Target, bacterial aspartate 1-decarboxylase: MQIRVCTAKIHRATVTKADLNYIGSITIDQAILDASGILPFQMVQITNLSNGTLWQTYVLAGEKHRGEMCLNGPPARHFQPGDKIIVLAEAAVDPAELGDLNPIVVFVDEKNRITEVKKHRAIPLGATNEHGGA

Starting binder, a 76-residue miniprotein: GDADAGVAVVVPFDPDDPDDRPVARRLERRYRRRLRNVRPISELAFRDDDGNLYRSKVYEDEDGNPVVAPALKVRR

Predicted complex (target, then binder):
Amino acid sequence: MQIRVCTAKIHRATVTKADLNYIGSITIDQAILDASGILPFQMVQITNLSNGTLWQTYVLAGEKHRGEMCLNGPPARHFQPGDKIIVLAEAAVDPAELGDLNPIVVFVDEKNRITEVKKHRAIPLGATNEHGGA
Amino acid sequence: GDADAGVAVVVPFDPDDPDDRPVARRLERRYRRRLRNVRPISELAFRDDDGNLYRSKVYEDEDGNPVVAPALKVRR
Repeated sequence: MQIRVCTAKIHRATVTKADLNYIGSITIDQAILDASGILPFQMVQITNLSNGTLWQTYVLAGEKHRGEMCLNGPPARHFQPGDKIIVLAEAAVDPAELGDLNPIVVFVDEKNRITEVKKHRAIPLGATNEHGGA
Repeated sequence: GDADAGVAVVVPFDPDDPDDRPVARRLERRYRRRLRNVRPISELAFRDDDGNLYRSKVYEDEDGNPVVAPALKVRR
């Protein structure tokens, strides 16, 4: 049985375009996708830091190094250029692999150029004795 | 519904970051509503390249599905 987890985050990206005339998606600069390991058509959760909106949609790849962060279709009513967002990408993971996850956080500047890629390594702690007892 | 299926958020958050804090709090509130009186069953921990530690509690809902809270940076 697999569970869905968010193991990649784009921190404080800037919306560059909101375009109502498309099927709902988010277009993200390919350089950011490469650094984060996020794939085209992967599902993401988007939090709009400017107004609190929470949205889910899938990813399309934008041209590399153009800084594109575009909300397409219905979500465009809740986002506008200049809004700040956090993007969380979903992956399917076998529960046995939870101890082997390597989350990635990509930080960007106001033009969506990568400033830092922070990689994380799981530390084997096991189940807690206070709650698991087995 | 299907849109409410438990997507665990293991990606690290820094509670001292003003952009991360409200997102992490919202995610914790959303998960707590579904868990109602469920105790954590385990913990995940992560370390970044700078040596910072992050911890996430793992819960189990009424159906036996794992629910993973946001991984939060441990303060110094």

The site consists mainly of target strands. An extended binder loop pairs backbone to backbone with target Arg4 and Cys6, the binder's first helix presents acidic side chains to target Lys9, His11 and Arg12, and its first strand pairs with target Arg121 and Ile123. All structures and outcomes here are computed, and binding was never measured. Each variant is built on the current lead, initially the starting binder, and is compared with it. Mutations always refer to the binder.

The first variant is p.Ala5Ile + p.Asp20Leu + p.Ile41Tyr. Ala5 has no steady contact, Ile41 grazes target Ala127 and Thr128, and Asp20 forms a salt bridge with target Lys9 and a hydrogen bond to target His11. The modelled interaction gets much weaker, with no reliable pose. Leucine can replace neither polar bond, a plausible cause, although the other mutations may contribute.

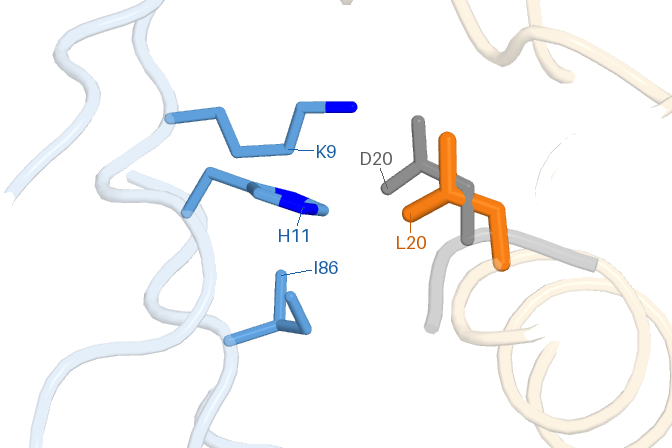
p.Asp20Leu near target Lys9, His11 and Ile86, with the old side chain in gray, the new one in orange and target residues in blue. In every panel, a dashed line is a polar contact in that particular model; the text counts only contacts that most of the models share.

In p.Gly6Gln + p.Arg47Leu, the glycine lightly touches target Arg4, while the arginine pairs through its backbone with target Arg121 and packs against target Ile123. The combination is predicted to stabilize the complex and becomes the current lead. Contacts at both positions are essentially unchanged. Leucine may suit the nonpolar Ile123 while removing a positive charge near Arg121, but neither mutation is tested alone.

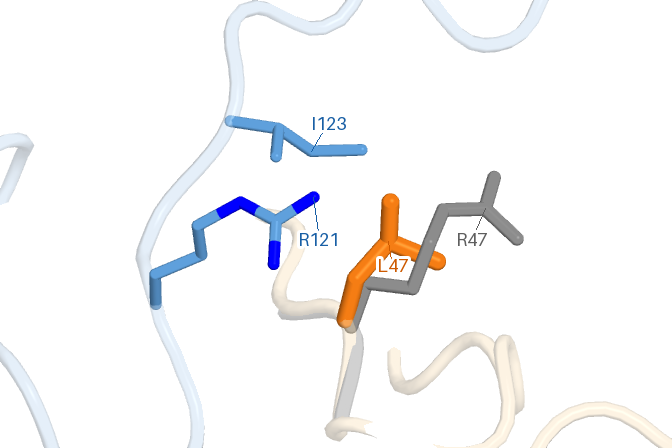
p.Arg47Leu with target Arg121 and Ile123.

Next comes p.Val7Phe + p.Asp20Glu. Val7 rests against target Arg4 and Glu90, and Asp20 bridges to target Lys9. The modelled interaction gets weaker. Phe7 leaves Arg4 for target Cys6 and Gln45, still touching Glu90. Glu20 keeps the salt bridge and bonds to target His11, but binder Asp17 loses its own bond to that histidine. The larger side chains seem to rearrange contacts more than improve them.

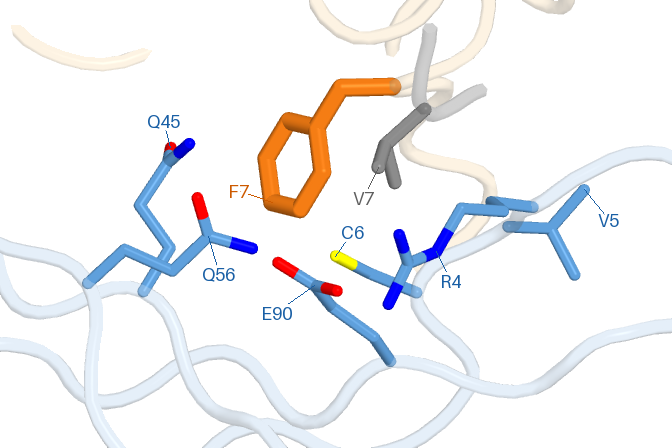
p.Val7Phe among target Arg4, Val5, Cys6, Gln45, Gln56 and Glu90.

The variant p.Val7Phe + p.Pro12Phe + p.Leu47Glu alters the same valine, the leucine against target Ile123, and a proline that lies on target Pro103 and His120 and bonds through its backbone to target Lys9. It is predicted to destabilize the complex. Phe12 retains the proline's contacts and Glu47 adds a salt bridge to target Arg121, but Phe7 makes only glancing contact and binder Ala8 loses its backbone bond to target Cys6. Disturbed loop pairing may outweigh the new bridge.

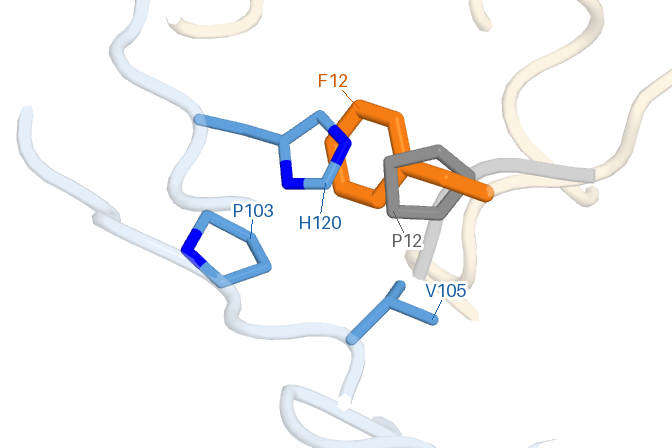
p.Pro12Phe with target Pro103, Val105 and His120.

With p.Asp48Tyr + p.Asn65Arg, the residues replaced are an aspartate that bridges to target Lys118 and touches target His120, and an asparagine against target Met1. Predicted binding is far weaker, and the model cannot place the binder with confidence. Losing the charge partner of Lys118 is a reasonable explanation, though the incoming arginine could also matter.

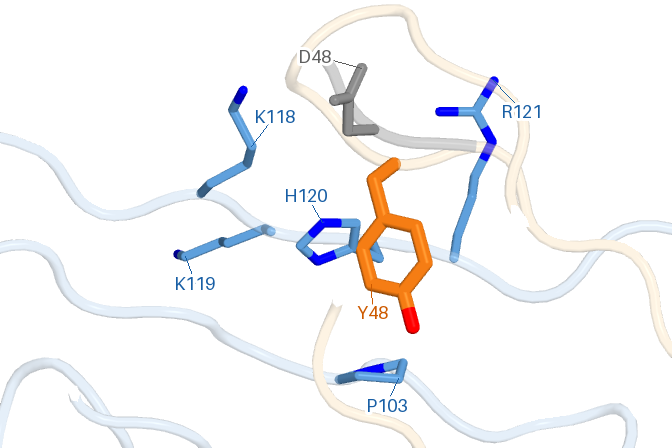
p.Asp48Tyr, laid onto the earlier design's pose, with target Pro103, Lys118, Lys119, His120 and Arg121.

Consider p.Phe13Gln + p.Ala45Ser + p.Phe46Asp. Phe13 contacts target Lys9 and Leu88, Ala45 pairs with target Ile123, and Phe46 lies among target Leu101, Pro103, Arg121 and Ala122. The result is a large predicted destabilization, without a dependable pose. All three replacements are polar, and putting them against largely nonpolar surfaces probably costs both packing and favorable contact with water.

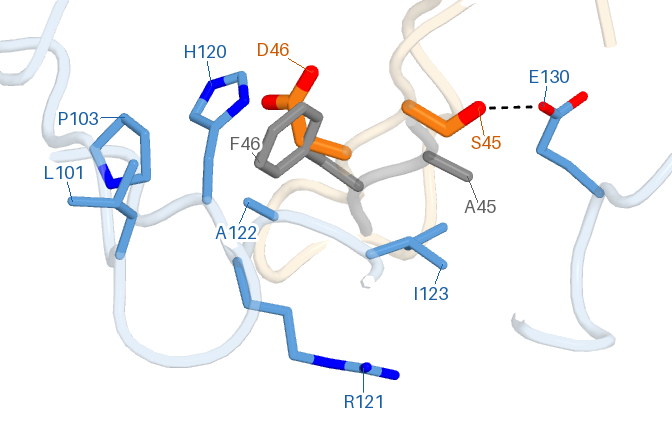
p.Phe46Asp and p.Ala45Ser near target Leu101, Pro103, His120, Arg121, Ala122 and Ile123.

In p.Val7Phe + p.Val9Pro + p.Leu47Glu, Val7 starts against target Arg4 and Glu90, Val9 against target Cys6, and Leu47 against target Ile123. The modelled interaction weakens. Phe7 spreads over target Cys6, Gln45, Leu88 and Glu90, and Glu47 bridges to target Arg121, but Pro9 only skims Cys6 and binder Val10 leaves target Thr7. Proline's restricted backbone, which has no amide hydrogen, may fit this extended loop poorly.

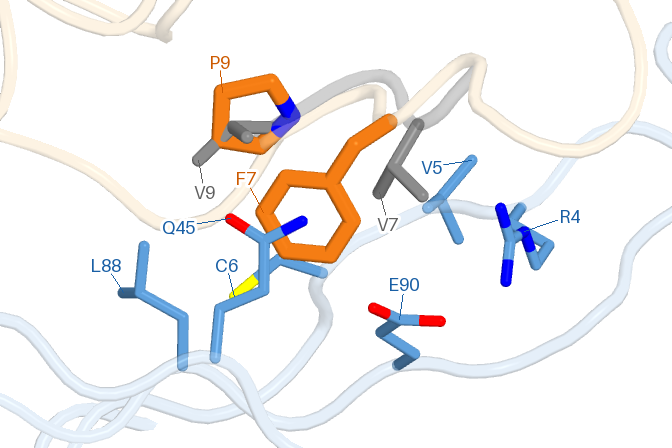
p.Val7Phe and p.Val9Pro with target Arg4, Val5, Cys6, Gln45, Leu88 and Glu90.

The single mutation p.Pro66Ile replaces a residue touching target Ile3 and Pro95. Predicted stability stays about the same. Isoleucine keeps the Ile3 contact and gives up Pro95, suggesting that another nonpolar side chain can serve here.

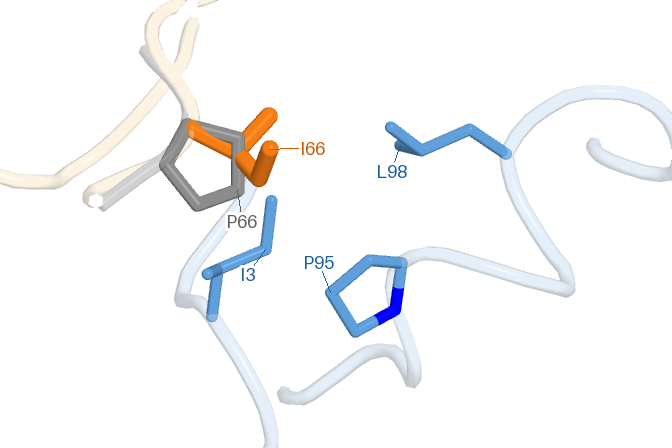
p.Pro66Ile with target Ile3, Pro95 and Leu98.

The variant p.Val11Ala + p.Phe46Ile + p.Pro66Ala changes that proline, the phenylalanine in the patch around target Pro103, and a valine that pairs with target Cys6 and packs along target Cys6 to Lys9. The modelled interaction becomes much weaker. Ala11 keeps only Cys6, Ala66 hardly reaches target Ile3, and Ile46 trades the ring's contacts for target His120. Vacating the patch is a likely cost, but packing shrinks at all three positions.

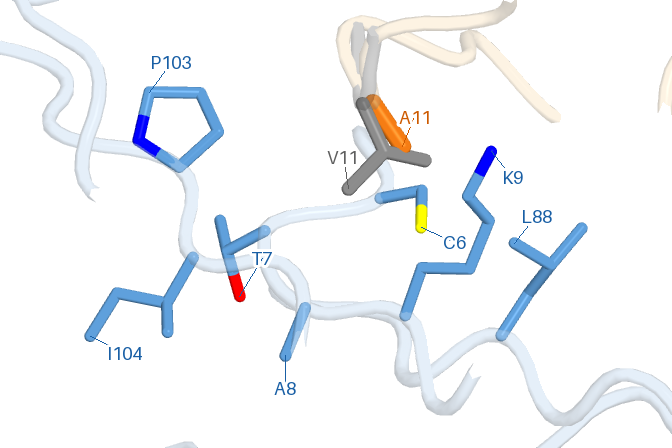
p.Val11Ala with target Cys6, Thr7, Ala8, Lys9, Leu88, Pro103 and Ile104.

In p.Val7Phe + p.Pro12Phe + p.Asp20Glu, the original residues meet target Arg4 and Glu90, target Lys9, Pro103 and His120, and target Lys9, respectively. This set is predicted to destabilize the complex severely. Phe12 and Glu20 preserve their predecessors' contacts, but Phe7 touches only target Gln45, and binder Val11 loses its backbone bond to target Cys6. As in the earlier variant with both new rings, the loop appears to be pulled out of alignment.

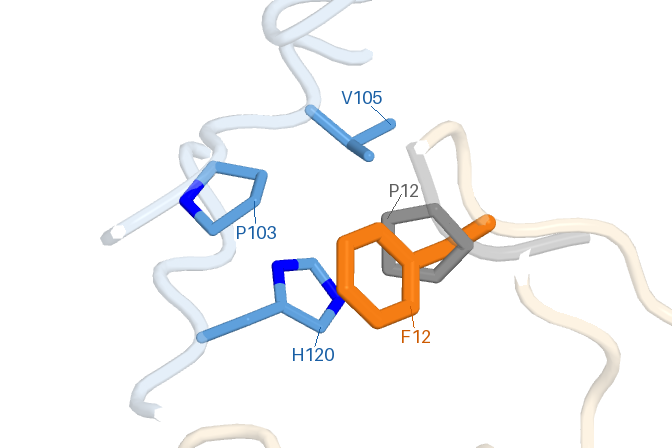
p.Pro12Phe beside target Pro103, Val105 and His120.

Next is p.Arg26Asn + p.Phe46Met. Arg26 lies across target Thr47 and Leu54, and Phe46 covers target Leu101, Pro103, Arg121 and Ala122. Binding is predicted to weaken. The short Asn26 has no steady partner, and Met46 holds only Pro103 and Arg121. A flexible chain probably covers this patch less well than a flat ring, though the lost helix contacts may also count.

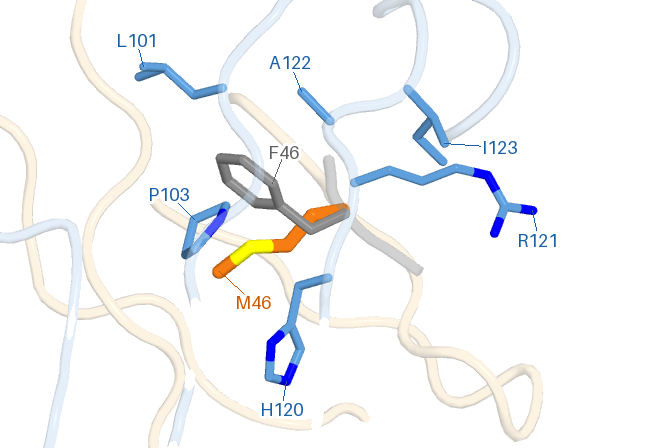
p.Phe46Met with target Leu101, Pro103, His120, Arg121, Ala122 and Ile123.

The pair p.Phe46Ala + p.Arg55Gln replaces the same ring and an arginine that just brushes target Leu125. The modelled complex is less stable. Ala46 barely reaches target Arg121, Ala122 and Ile123, and Gln55 makes no steady contact. Because the arginine touched so little, the missing ring is the likelier cause.

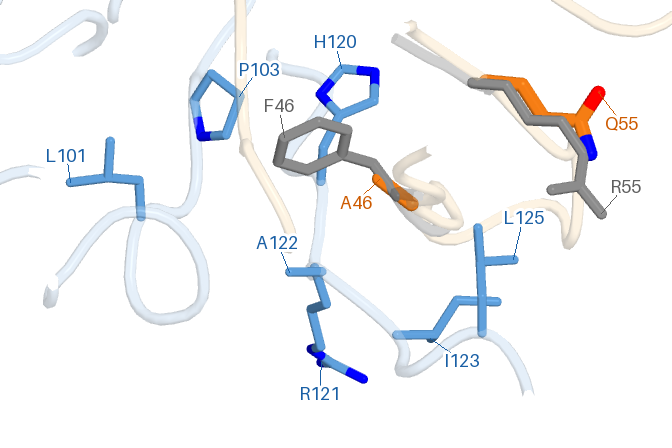
p.Phe46Ala and p.Arg55Gln near target Leu101, Pro103, His120, Arg121, Ala122, Ile123 and Leu125.

In p.Asp17Ala + p.Arg30Glu + p.Asp49Glu, Asp17 begins hydrogen-bonded to target His11, Arg30 packed against target Leu54, and Asp49 in slight contact with target Lys119. The modelled interaction gets far weaker. Ala17 and Glu30 both lose their partners, while Glu49 merely grazes target Val117 and Lys119. The losses in and just before the helix may together loosen this side of the interface.

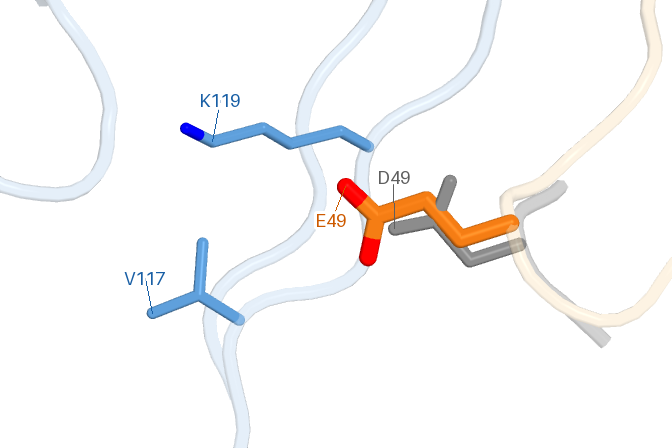
p.Asp49Glu with target Val117 and Lys119.

With p.Leu44Tyr + p.Tyr54Phe, the starting contacts are Leu44 on target Leu98 and Tyr54 on target His120. The change is predicted to destabilize the complex. Both contacts survive, and Tyr44 also reaches target Gly99, so the contacts offer no clear explanation.

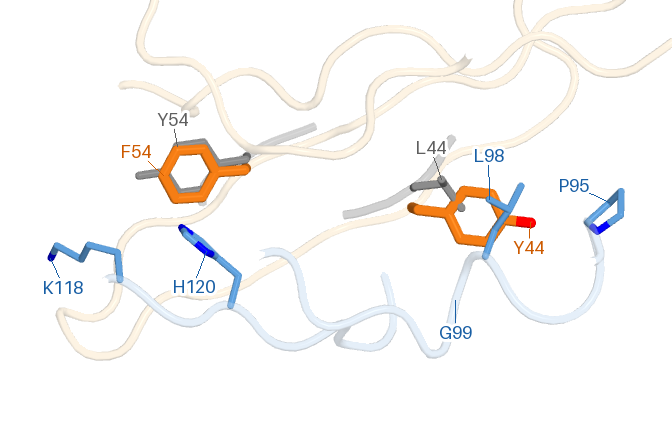
p.Leu44Tyr and p.Tyr54Phe with target Pro95, Leu98, Gly99, Lys118 and His120.

Now p.Val11Ala is made alone, at the valine that pairs with target Cys6 and packs along target Cys6 to Lys9. The modelled interaction gets stronger, and this variant becomes the current lead. Ala11 retains only its bond and packing with Cys6, and binder Val10 loses its contacts with target Cys6 and Thr7. However, binder Pro12 now reaches target Val105, and binder Val68 reaches target Val5. A smaller side chain may let the loop settle more comfortably. The earlier loss in the variant containing this mutation therefore probably came from position 46, position 66 or both.

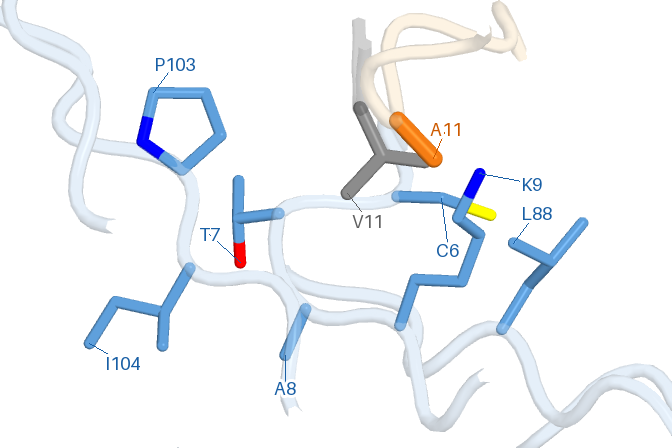
p.Val11Ala beside target Cys6, Thr7, Ala8, Lys9, Leu88, Pro103 and Ile104.

The variant p.Val9Phe + p.Pro22Ala alters two residues with no steady target contact in the current lead. The modelled interaction is essentially unchanged, and the variant is not kept. Phe9 packs against target Cys6, Gln45 and Leu88, while Ala22 stays clear of the target. Any gain may be offset as binder Asp19 stops packing on target Arg12 and binder Val68 leaves target Val5.

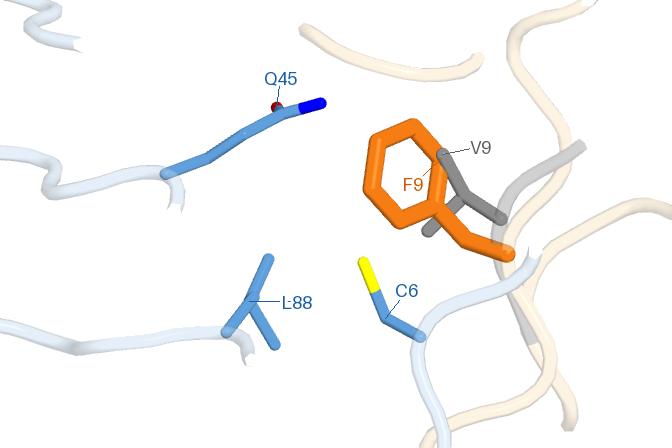
p.Val9Phe with target Cys6, Gln45 and Leu88.

In p.Val9Phe + p.Val58Ile, neither valine has a steady target partner. Together the mutations are predicted to destabilize the complex. Phe9 contacts target Cys6 and Leu88, and Ile58 lightly touches target Leu98. These additions do not explain the loss, but they show that more contact need not mean stronger predicted binding.

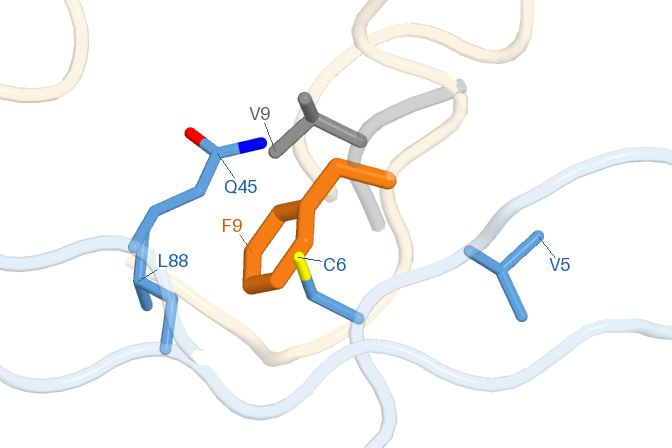
p.Val9Phe near target Val5, Cys6, Gln45 and Leu88.

In p.Ala5Asp + p.Val10Ile + p.Pro22Ala, Val10 packs against target Val5, while Ala5 and Pro22 have no steady partners. The modelled interaction strengthens, making this the current lead. Ile10 stays on Val5, and Asp5 and Ala22 still lack steady contacts. Backbone bonds appear from binder Gly1 to target Gln56 and from binder Val9 to target Cys6, although binder Phe46 leaves target Leu101 and binder Asp19 no longer packs on target Arg12. Better loop pairing may explain the gain, which cannot be assigned to one mutation.

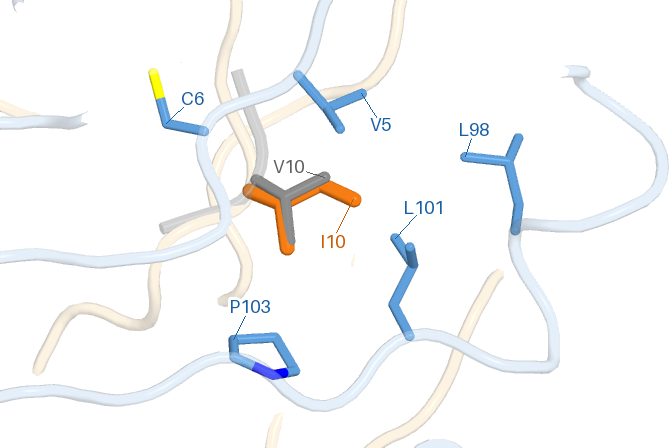
p.Val10Ile with target Val5, Cys6, Leu98, Leu101 and Pro103.

This last lead is the best design overall, with a confidently modelled interface and much stronger predicted binding than the start. It carries p.Ala5Asp + p.Gly6Gln + p.Val10Ile + p.Val11Ala + p.Pro22Ala + p.Arg47Leu.

Final binder: GDADDQVAVIAPFDPDDPDDRAVARRLERRYRRRLRNVRPISELAFLDDDGNLYRSKVYEDEDGNPVVAPALKVRR

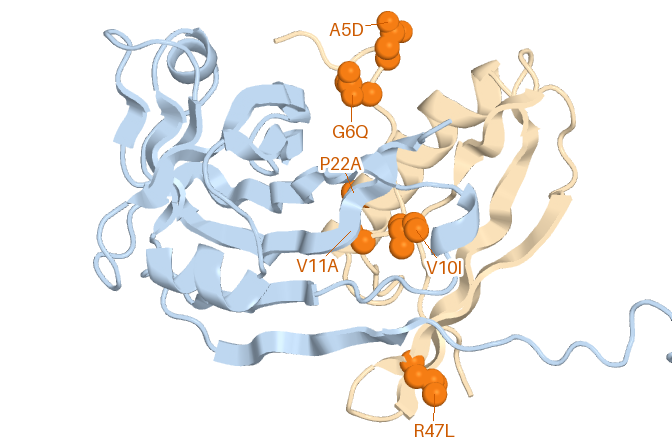
The final complex, with the target in pale blue, the binder in pale orange and side chains that differ from the start as orange spheres.

Against this target, the predictions favor two stretches of backbone pairing: binder positions 9 and 11 with target Cys6, and binder positions 45 and 47 with target Ile123 and Arg121. The loop does best with a small side chain at 11, the one improvement traced to a single mutation, and with an aliphatic residue at 10 and proline at 12. The strand does best with phenylalanine at 46, over target Pro103, Arg121 and Ala122, and leucine at 47. Around these, the predictions favor keeping binder aspartates at 17, 20 and 48, facing target His11, Lys9 and Lys118, and binder arginines at 26 and 30, near target Gly52 and Leu54. Most of these preferences are inferred from combined mutations. They argue against bulky rings at binder positions 7 and 12, smaller or polar replacements at 46, and removal of the acids that meet the target's lysines and His11.